The target is a DUF1573 domain-containing protein from Bacteroidota.

Target sequence: MKKLLFILLTFISISFTAYSQEEIKTNKENKELPEIFFEKTVHDYGTIKYESDGTCEFTFKNTGKEPLLLTQVQASCGCTTPTWPKEPVKPGETGTIVVKYNTKIPGVFSKSVRVYSNAKTNLVTLTIKGSVENKVN

Starting minibinder sequence: SEVEREYRVLKRAVEVSQSPLKELARELLRRLLGGEGVSEESEEEFLSMMENHYDISKRLRRVLKKRGDKREEREFERYFRAFERLYREAQ

Backbone model:
């Protein structure tokens, strides 16, 4: 509690440095930014069994002319675990975000995965949804 | 050049990775000061964002050394060292 408070206050303080507040000059010409495109932003598992494989994939393409770097992929809950490429994706190339849902949690679910990047569209929200059956012997 | 392309990519990446980190920090601070408390899940989310920002910042630091702009290198080094100390304290 006190440690987290110290960390939060200190981070907010350092976020006021000149470097951290300088707006992006390189963004004035949007035509040179990468862009991220997902053909599908919703994955519907349908009804799946308890403890089944909850893995799905979201493929994206860099449709811009500069390298695309994902900066954060964040799920709305700990029940959902994303993995993503840490290296830049070259213009015209594709990458894959792998998302794993915890299928030990029965019931209907709908969870978001926020994808942050250096793209012109710097935030894309993905959705996984479905229903996990109750444990049955 | 390759260095200038790396610089453009990483500079924007550092800057855009700060926004969600700032938003979550303000929200968590508001909760703590308002007496609501902060879940382990929210704290882990914040620490995960710090780790990603730190990794990207390390890459930019290396590129700034190659690029040779001494003024920007010194300015970023000041920010980087402050953030690095904070990140290590958070571990």
């Amino acid at each position: 509690m006190k440690k987290l408070l110290f960390i939060l206050l200190t981070f907010i303080s350092i976020s006021f440095t000149a470097y951290s507040q300088e707006e992006i000059k390189t963004n004035k010409e949007n035509k040179e930014l990468p862009e991220i495109f997902f053909e599908k932003t919703v994955h519907d598992y349908g009804t799946i069994k308890y403890e089944s494989d909850g893995t799905c994939e979201f493929t994206f393409k860099n449709t811009g002319k500069e390298p695309l770097l994902l900066t954060q992929v964040q799920a709305s809950c700990g029940c959902t675990t994303p993995t993503w490429p840490k290296e830049p994706v070259k213009p015209g190339e594709t990458g894959t975000i792998v998302v794993k849902y915890n299928t030990k949690i029965p019931g209907v679910f709908s969870k978001s995965v926020r994808v942050y990047s250096n793209a012109k569209t710097n935030l894309v929200t993905l959705t996984i949804k479905g229903s996990v059956e109750n444990k049955v012997n | 050049s390759e260095v200038e392309r790396e610089y453009r990519v990483l500079k924007r990446a550092v800057e855009v990775s700060q926004s969600p980190l700032k938003e979550l920090a303000r929200e968590l601070l508001r909760r703590l000061l308002g007496g609501e408390g902060v879940s382990e899940e929210s704290e882990e989310e914040f620490l995960s964002m710090m780790e990603n920002h730190y990794d990207i910042s390390k890459r930019l630091r290396r590129v700034l050394k190659k690029r040779g702009d001494k003024r920007e290198e010194r300015e970023f080094e000041r920010y980087f060292r402050a953030f690095e100390r904070l990140y290590r304290e958070a571990q």

All structures and binding effects described here come from computational prediction, and none has been measured.

Round 1 applies R8F+F76M to the starting design, which is the initial template, and predicted affinity decreases. Binder R8, in helix 1, forms a salt bridge with target E66, whereas the uncharged F8 finds no stable partner. In helix 3, M76 lies against target Y19 as F76 did. The lost bridge is the likelier cause, even though binder R5 takes over the pairing with target E66, but the replacements are not separated.

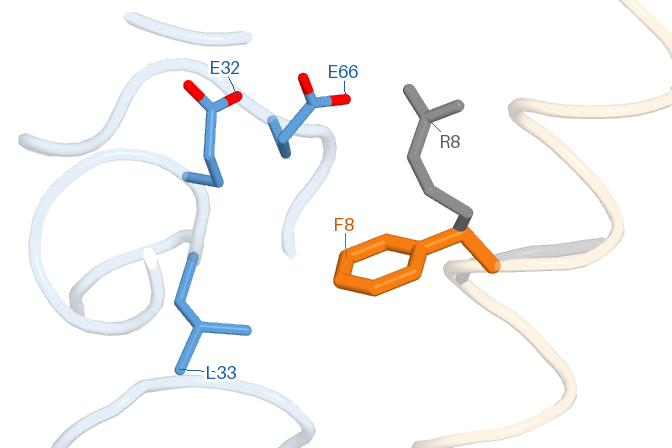
R8F near target E32, L33 and E66, with the old side chain in gray, the new one in orange and target residues in blue. Each close-up shows one of several predicted models, with close polar atoms joined by dashes; the discussion ignores those that don't recur across predictions.

In round 2, L29F+N52Y is strongly disfavored by the calculation. Binder F29 extends the leucine's contact with target L9 to L5 and L8. In helix 2, Y52 gives up the asparagine's hydrogen bond to target Q72, instead bonding to the backbone of L70 and resting against T71 and K86. Contacts also shift elsewhere, suggesting that the larger rings disturb the overall fit.

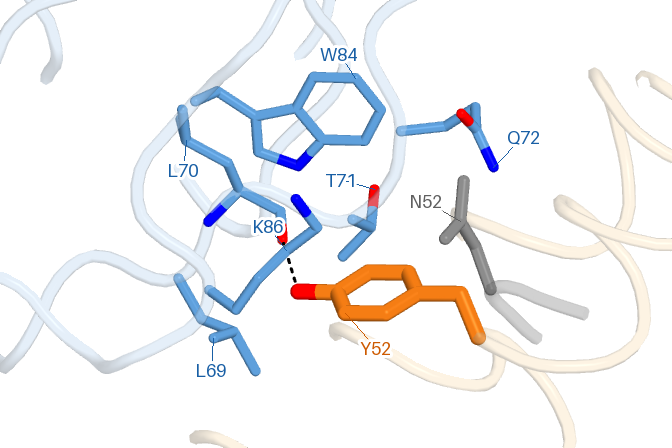
N52Y with target L69, L70, T71, Q72, W84 and K86.

K11R, in round 3, is predicted to be neutral. The binder's helix 1 lysine only grazes target Y19, while arginine forms a salt bridge with target E23. An exposed ion pair may do little more than repay the cost of displacing water. The template is retained.

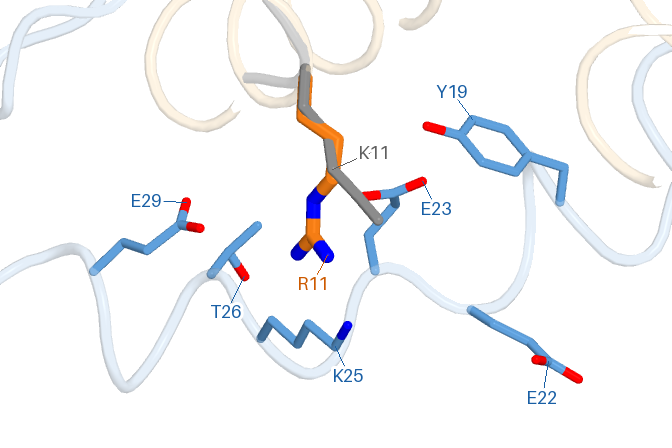
K11R with target Y19, E22, E23 and neighboring residues.

Round 4 introduces S19R+S42D, and predicted affinity is higher. Neither binder serine has a persistent target contact; R19 only brushes target N122, and D42 has no partner. Elsewhere, binder S17 gains contact with target T71 and binder S48 hydrogen-bonds to target Q72, while binder E41 leaves target C77 and G78. The benefit may be indirect and cannot be assigned to either replacement. This variant becomes the template.

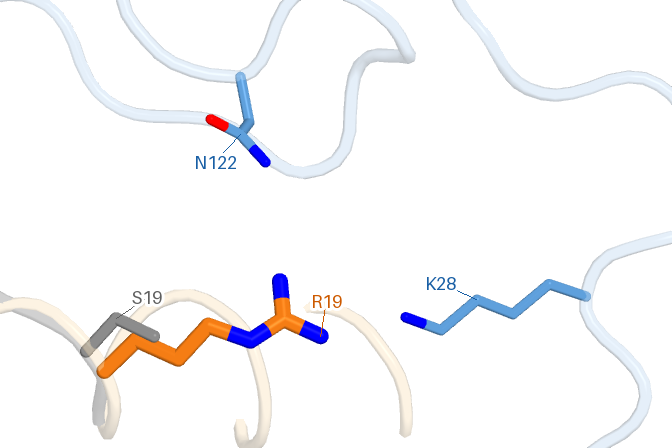
S19R with target K28 and N122.

With R8H in round 5, the design scores below the template. Histidine is shorter than arginine and mostly uncharged, and the salt bridge to target E66 disappears. A new bridge from binder K11 to target E23 does not compensate. Together with round 1, this suggests that binder position 8 needs a long, positive side chain.

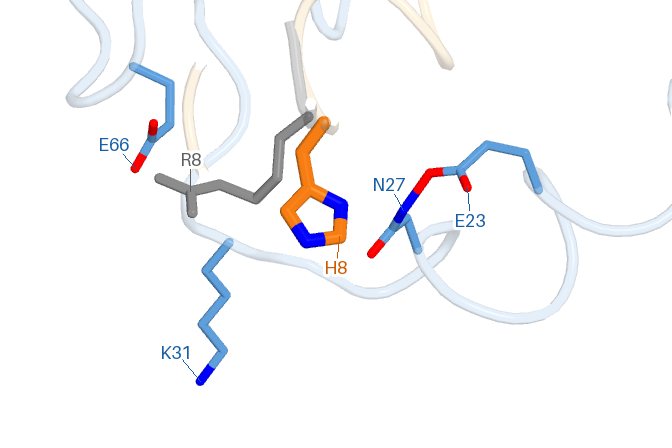
R8H with target E23, N27, K31 and E66.

Round 6 tests R59E+E75N, which is predicted to be deleterious. Binder R59, in helix 2, hydrogen-bonds to the backbone of target K86 and forms a salt bridge with E87. Glutamate can do neither and makes no lasting contact. Binder position 75 remains marginal to target Y19, so the charge reversal is the more plausible cause.

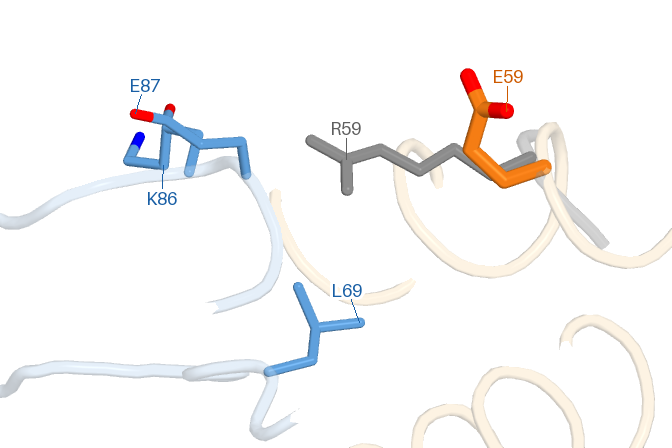
R59E with target L69, K86 and E87.

Predicted affinity is essentially unchanged by A90Y in round 7. At the end of binder helix 3, alanine touches target I7, and tyrosine reaches L4 as well. Binder F46 meanwhile loses contact with target F11, which may offset the added surface. The replacement is not kept.

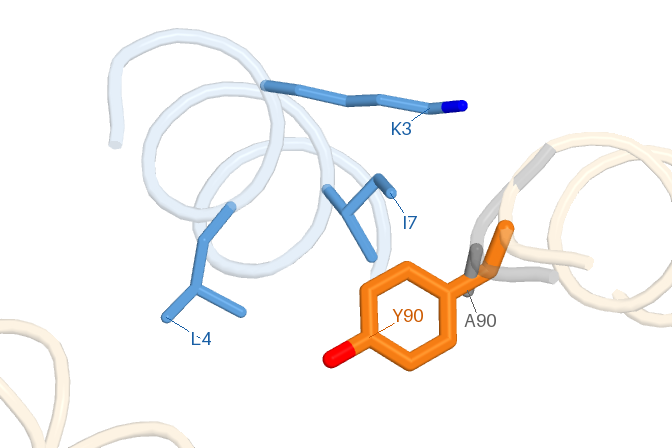
A90Y with target K3, L4 and I7.

In round 8, L21S lowers predicted affinity. Binder L21, in helix 1, sits against F11 of the target's hydrophobic N-terminal helix. Serine still touches that ring, but a small polar side chain presumably buries it less well. Neighboring contacts also rearrange, with binder K22 losing target S15.

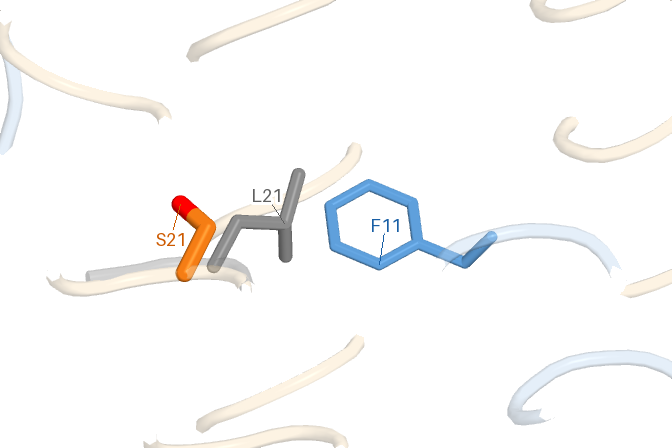
L21S with target F11.

E45D+A82L scores level with the template in round 9. In binder helix 2, E45 contacts target Q74 and forms a salt bridge with R114. The shorter aspartate loses the bridge but hydrogen-bonds to Q74, while binder L82 keeps the alanine's contact with target I14. The bridge thus appears dispensable, at least in this combination, and the template stands.

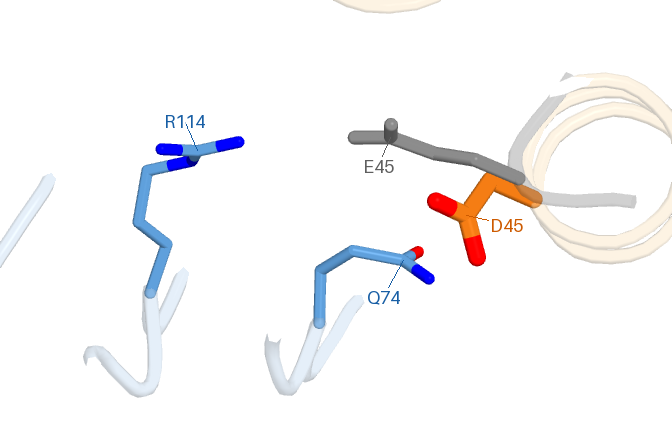
E45D with target Q74 and R114.

Round 10 combines L10E+I56P, and the calculation disfavors it heavily. In the template, binder L10 lightly touches target L69, and binder I56 rests on target T71. The variant cannot be placed reliably on the target, so its contacts are unknown. Proline may disrupt helix 2, and glutamate puts a charge at a formerly nonpolar position; either could contribute.

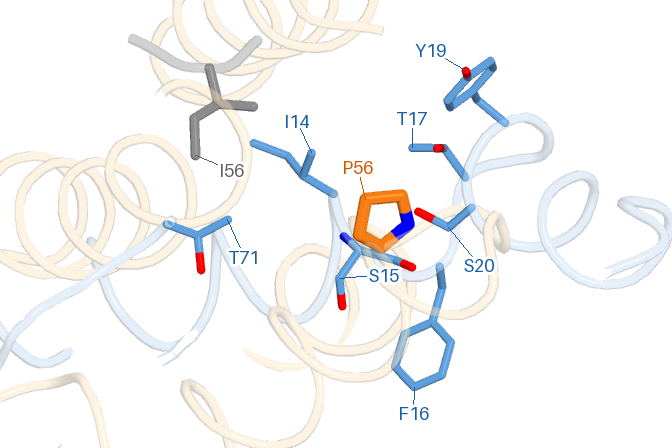
I56P laid onto the template's pose, with target T71 and nearby residues including I14, F16 and Y19.

Predicted affinity falls sharply with R12I+N52T in round 11. Binder R12 lies against target L33 and N118 and hydrogen-bonds to the backbone of N118 and A119. Isoleucine retains only the packing on N118. Binder T52 touches target T71 and Q72 but lacks the asparagine's hydrogen bond to Q72 and its contact with W84. Both positions lose hydrogen bonds, and their contributions cannot be separated.

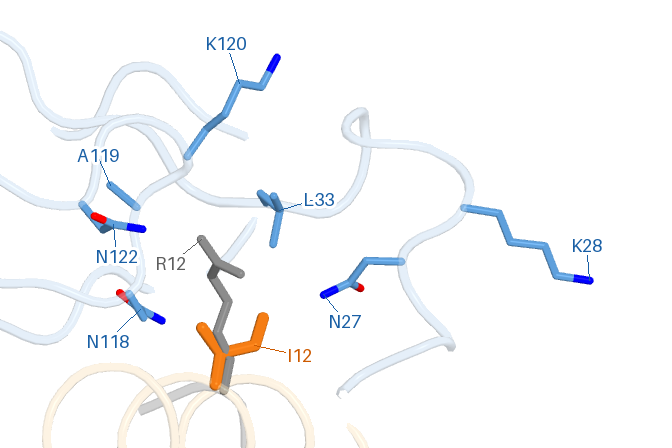
R12I with target L33, N118, A119 and neighboring residues.

In round 12, A13Y+L32A scores far below the template. Binder A13 sits just at the edge of contact with target L69, T71 and N118, while binder L32 packs against target M1, L4 and L5. No dependable binding arrangement emerges for the variant. Crowding by tyrosine and the loss of leucine's hydrophobic surface are both possible explanations.

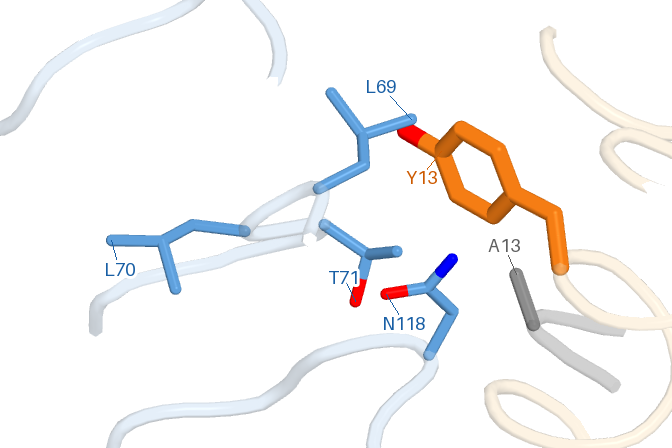
A13Y with target L69, L70, T71 and N118.

Round 13 makes the single replacement M49F, which is predicted to be beneficial. In the template, this methionine of binder helix 2 makes only glancing contact with target Q72 and Y116. Phenylalanine packs against both and against Q74. A broad, rigid ring probably covers this face of the target's strands better than a flexible chain does. The variant becomes the template.

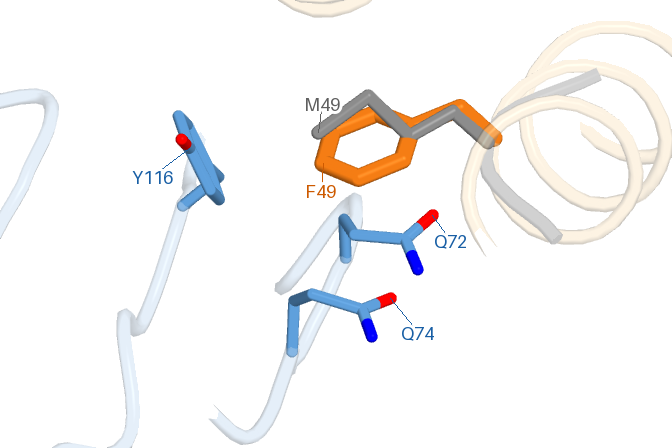
M49F with target Q72, Q74 and Y116.

F49R follows in round 14, and predicted affinity is much lower. Arginine forfeits the packing on target Q72, Q74 and Y116 and brings a positive charge close to target R114. The hydrogen bond from binder S48 to target Q72 also disappears. Repulsion and lost packing probably act together, consistent with a preference for an uncharged ring here.

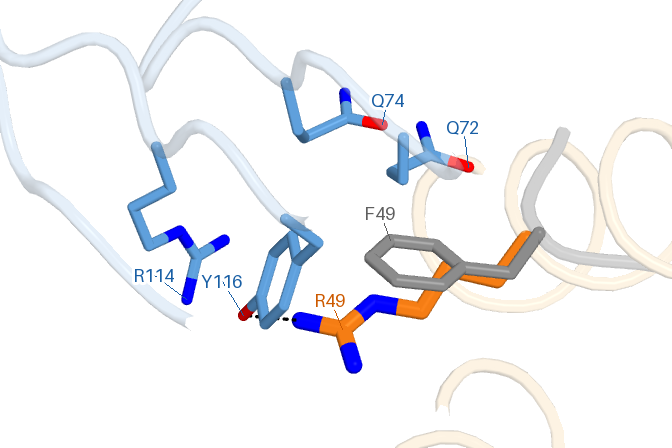
F49R with target Q72, Q74, R114 and Y116.

For round 15, R12G+E45K is predicted to be strongly deleterious. Glycine removes all of binder R12's interactions with target L33, N118 and A119, and may also loosen helix 1. Binder K45 still touches target Q74 but cannot pair with R114. Since that bridge was lost without evident cost in round 9, the missing arginine is the stronger suspect, although the positive charge at 45 may add to the penalty.

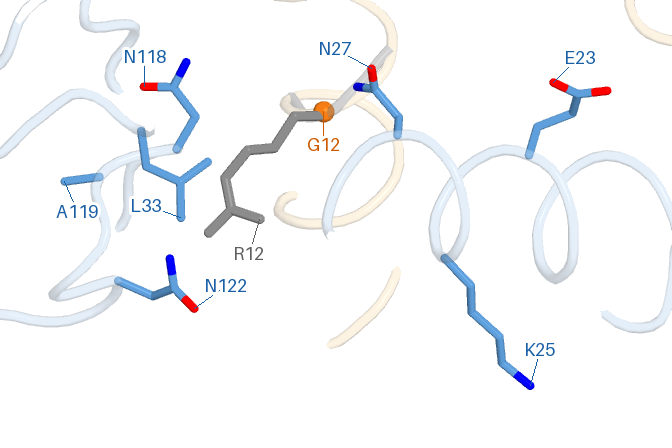
R12G with target L33, N118, A119 and neighboring residues.

The calculation is indifferent to L28M in round 16. Leucine in binder helix 1 contacts target L8, and methionine contacts both L4 and L8. This part of the target helix seems to accept either nonpolar side chain. The template keeps its leucine.

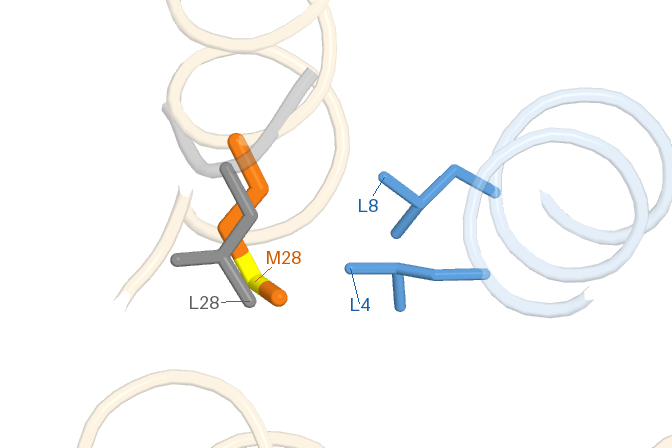
L28M with target L4 and L8.

In round 17, N52Y alone produces a large decrease in predicted affinity. Tyrosine lies against target Q72 and W84, but the hydrogen bond from binder N52 to Q72 is gone. The same bond is missing in rounds 2 and 11, suggesting that added packing cannot substitute for a well-placed amide at this position.

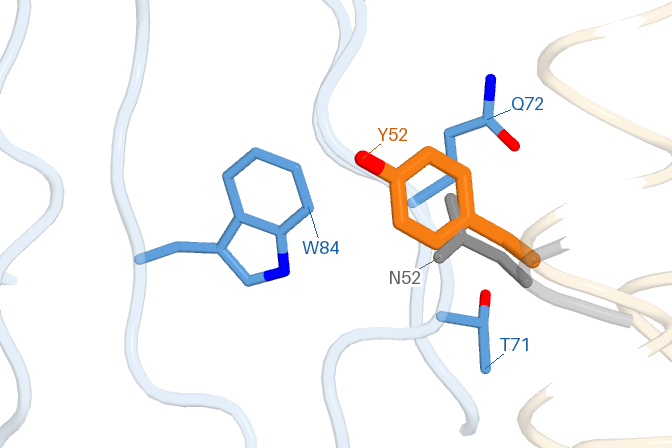
N52Y with target T71, Q72 and W84.

Round 18 pairs L29Y+E43D, with no appreciable change in predicted affinity. Binder Y29 spreads across target L5, L8, L9 and I12, where leucine reached only L9, while the shorter binder D43 nearly loses contact with target L4. The effects may cancel or both be small. A ring is tolerated at 29 here, which points toward N52Y as the main liability in round 2. Neither replacement is adopted.

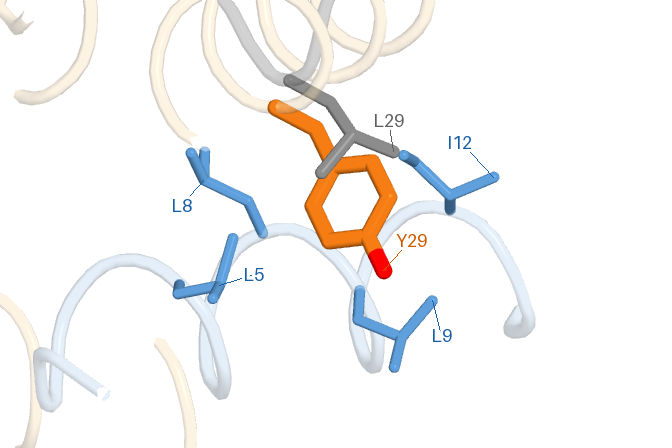
L29Y with target L5, L8, L9 and I12.

A25S+F83S, in round 19, is predicted to be neutral. Binder S25 keeps the alanine's contact with target I12 but loses F11. In helix 3, binder S83 gives up the phenylalanine's packing on target F11 and scarcely reaches I14. The contacts do not explain why so much hydrophobic packing can be lost without a predicted penalty. The template is unchanged.

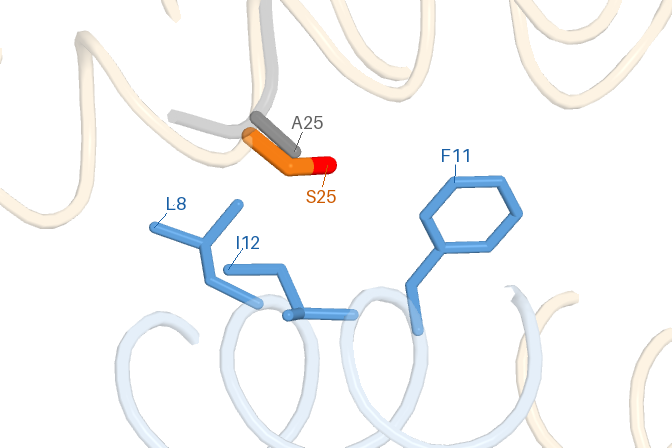
A25S with target L8, F11 and I12.

The best design overall is the round 13 template, which carries S19R+S42D+M49F. It scores far above the starting design, and its interface is modelled with confidence.

Final sequence: SEVEREYRVLKRAVEVSQRPLKELARELLRRLLGGEGVSEEDEEEFLSFMENHYDISKRLRRVLKKRGDKREEREFERYFRAFERLYREAQ

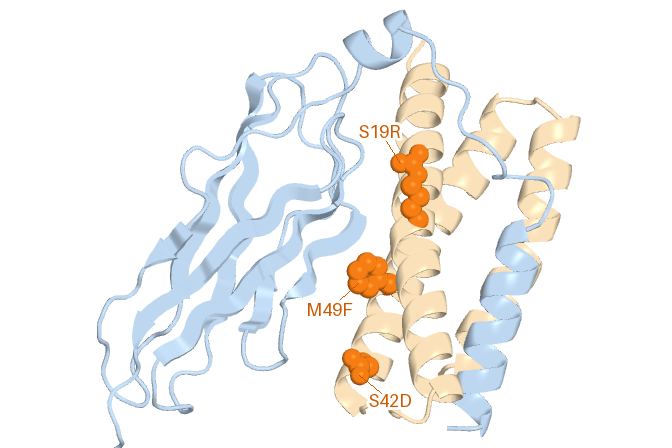
The final complex, with the target in pale blue, the binder in pale orange and side chains that differ from the start as orange spheres.

The predictions favor a binder that holds the target's hydrophobic N-terminal helix while making specific contacts with its strands and loops. On the strands, they favor an aromatic ring at binder position 49, over target Q72, Q74 and Y116, and asparagine at binder 52, hydrogen-bonded to target Q72. In the loops, they favor arginine at binder 8, facing target E66. Arginines also appear preferred at binder 12, for the backbone of target N118 and A119, and at binder 59, for target K86 and E87, although these were only changed in paired replacements.

Along the target helix, the calculation prefers leucine to serine at binder 21, against target F11. Extra nonpolar contact from binder 28, 29 or 90 brings no predicted gain, and serines at 25 and 83 are tolerated together. The predictions argue against arginine at binder 49 near target R114, tyrosine at 52 and removal of the anchoring arginines. They also disfavor L10E+I56P and A13Y+L32A, without resolving which member of each pair is responsible.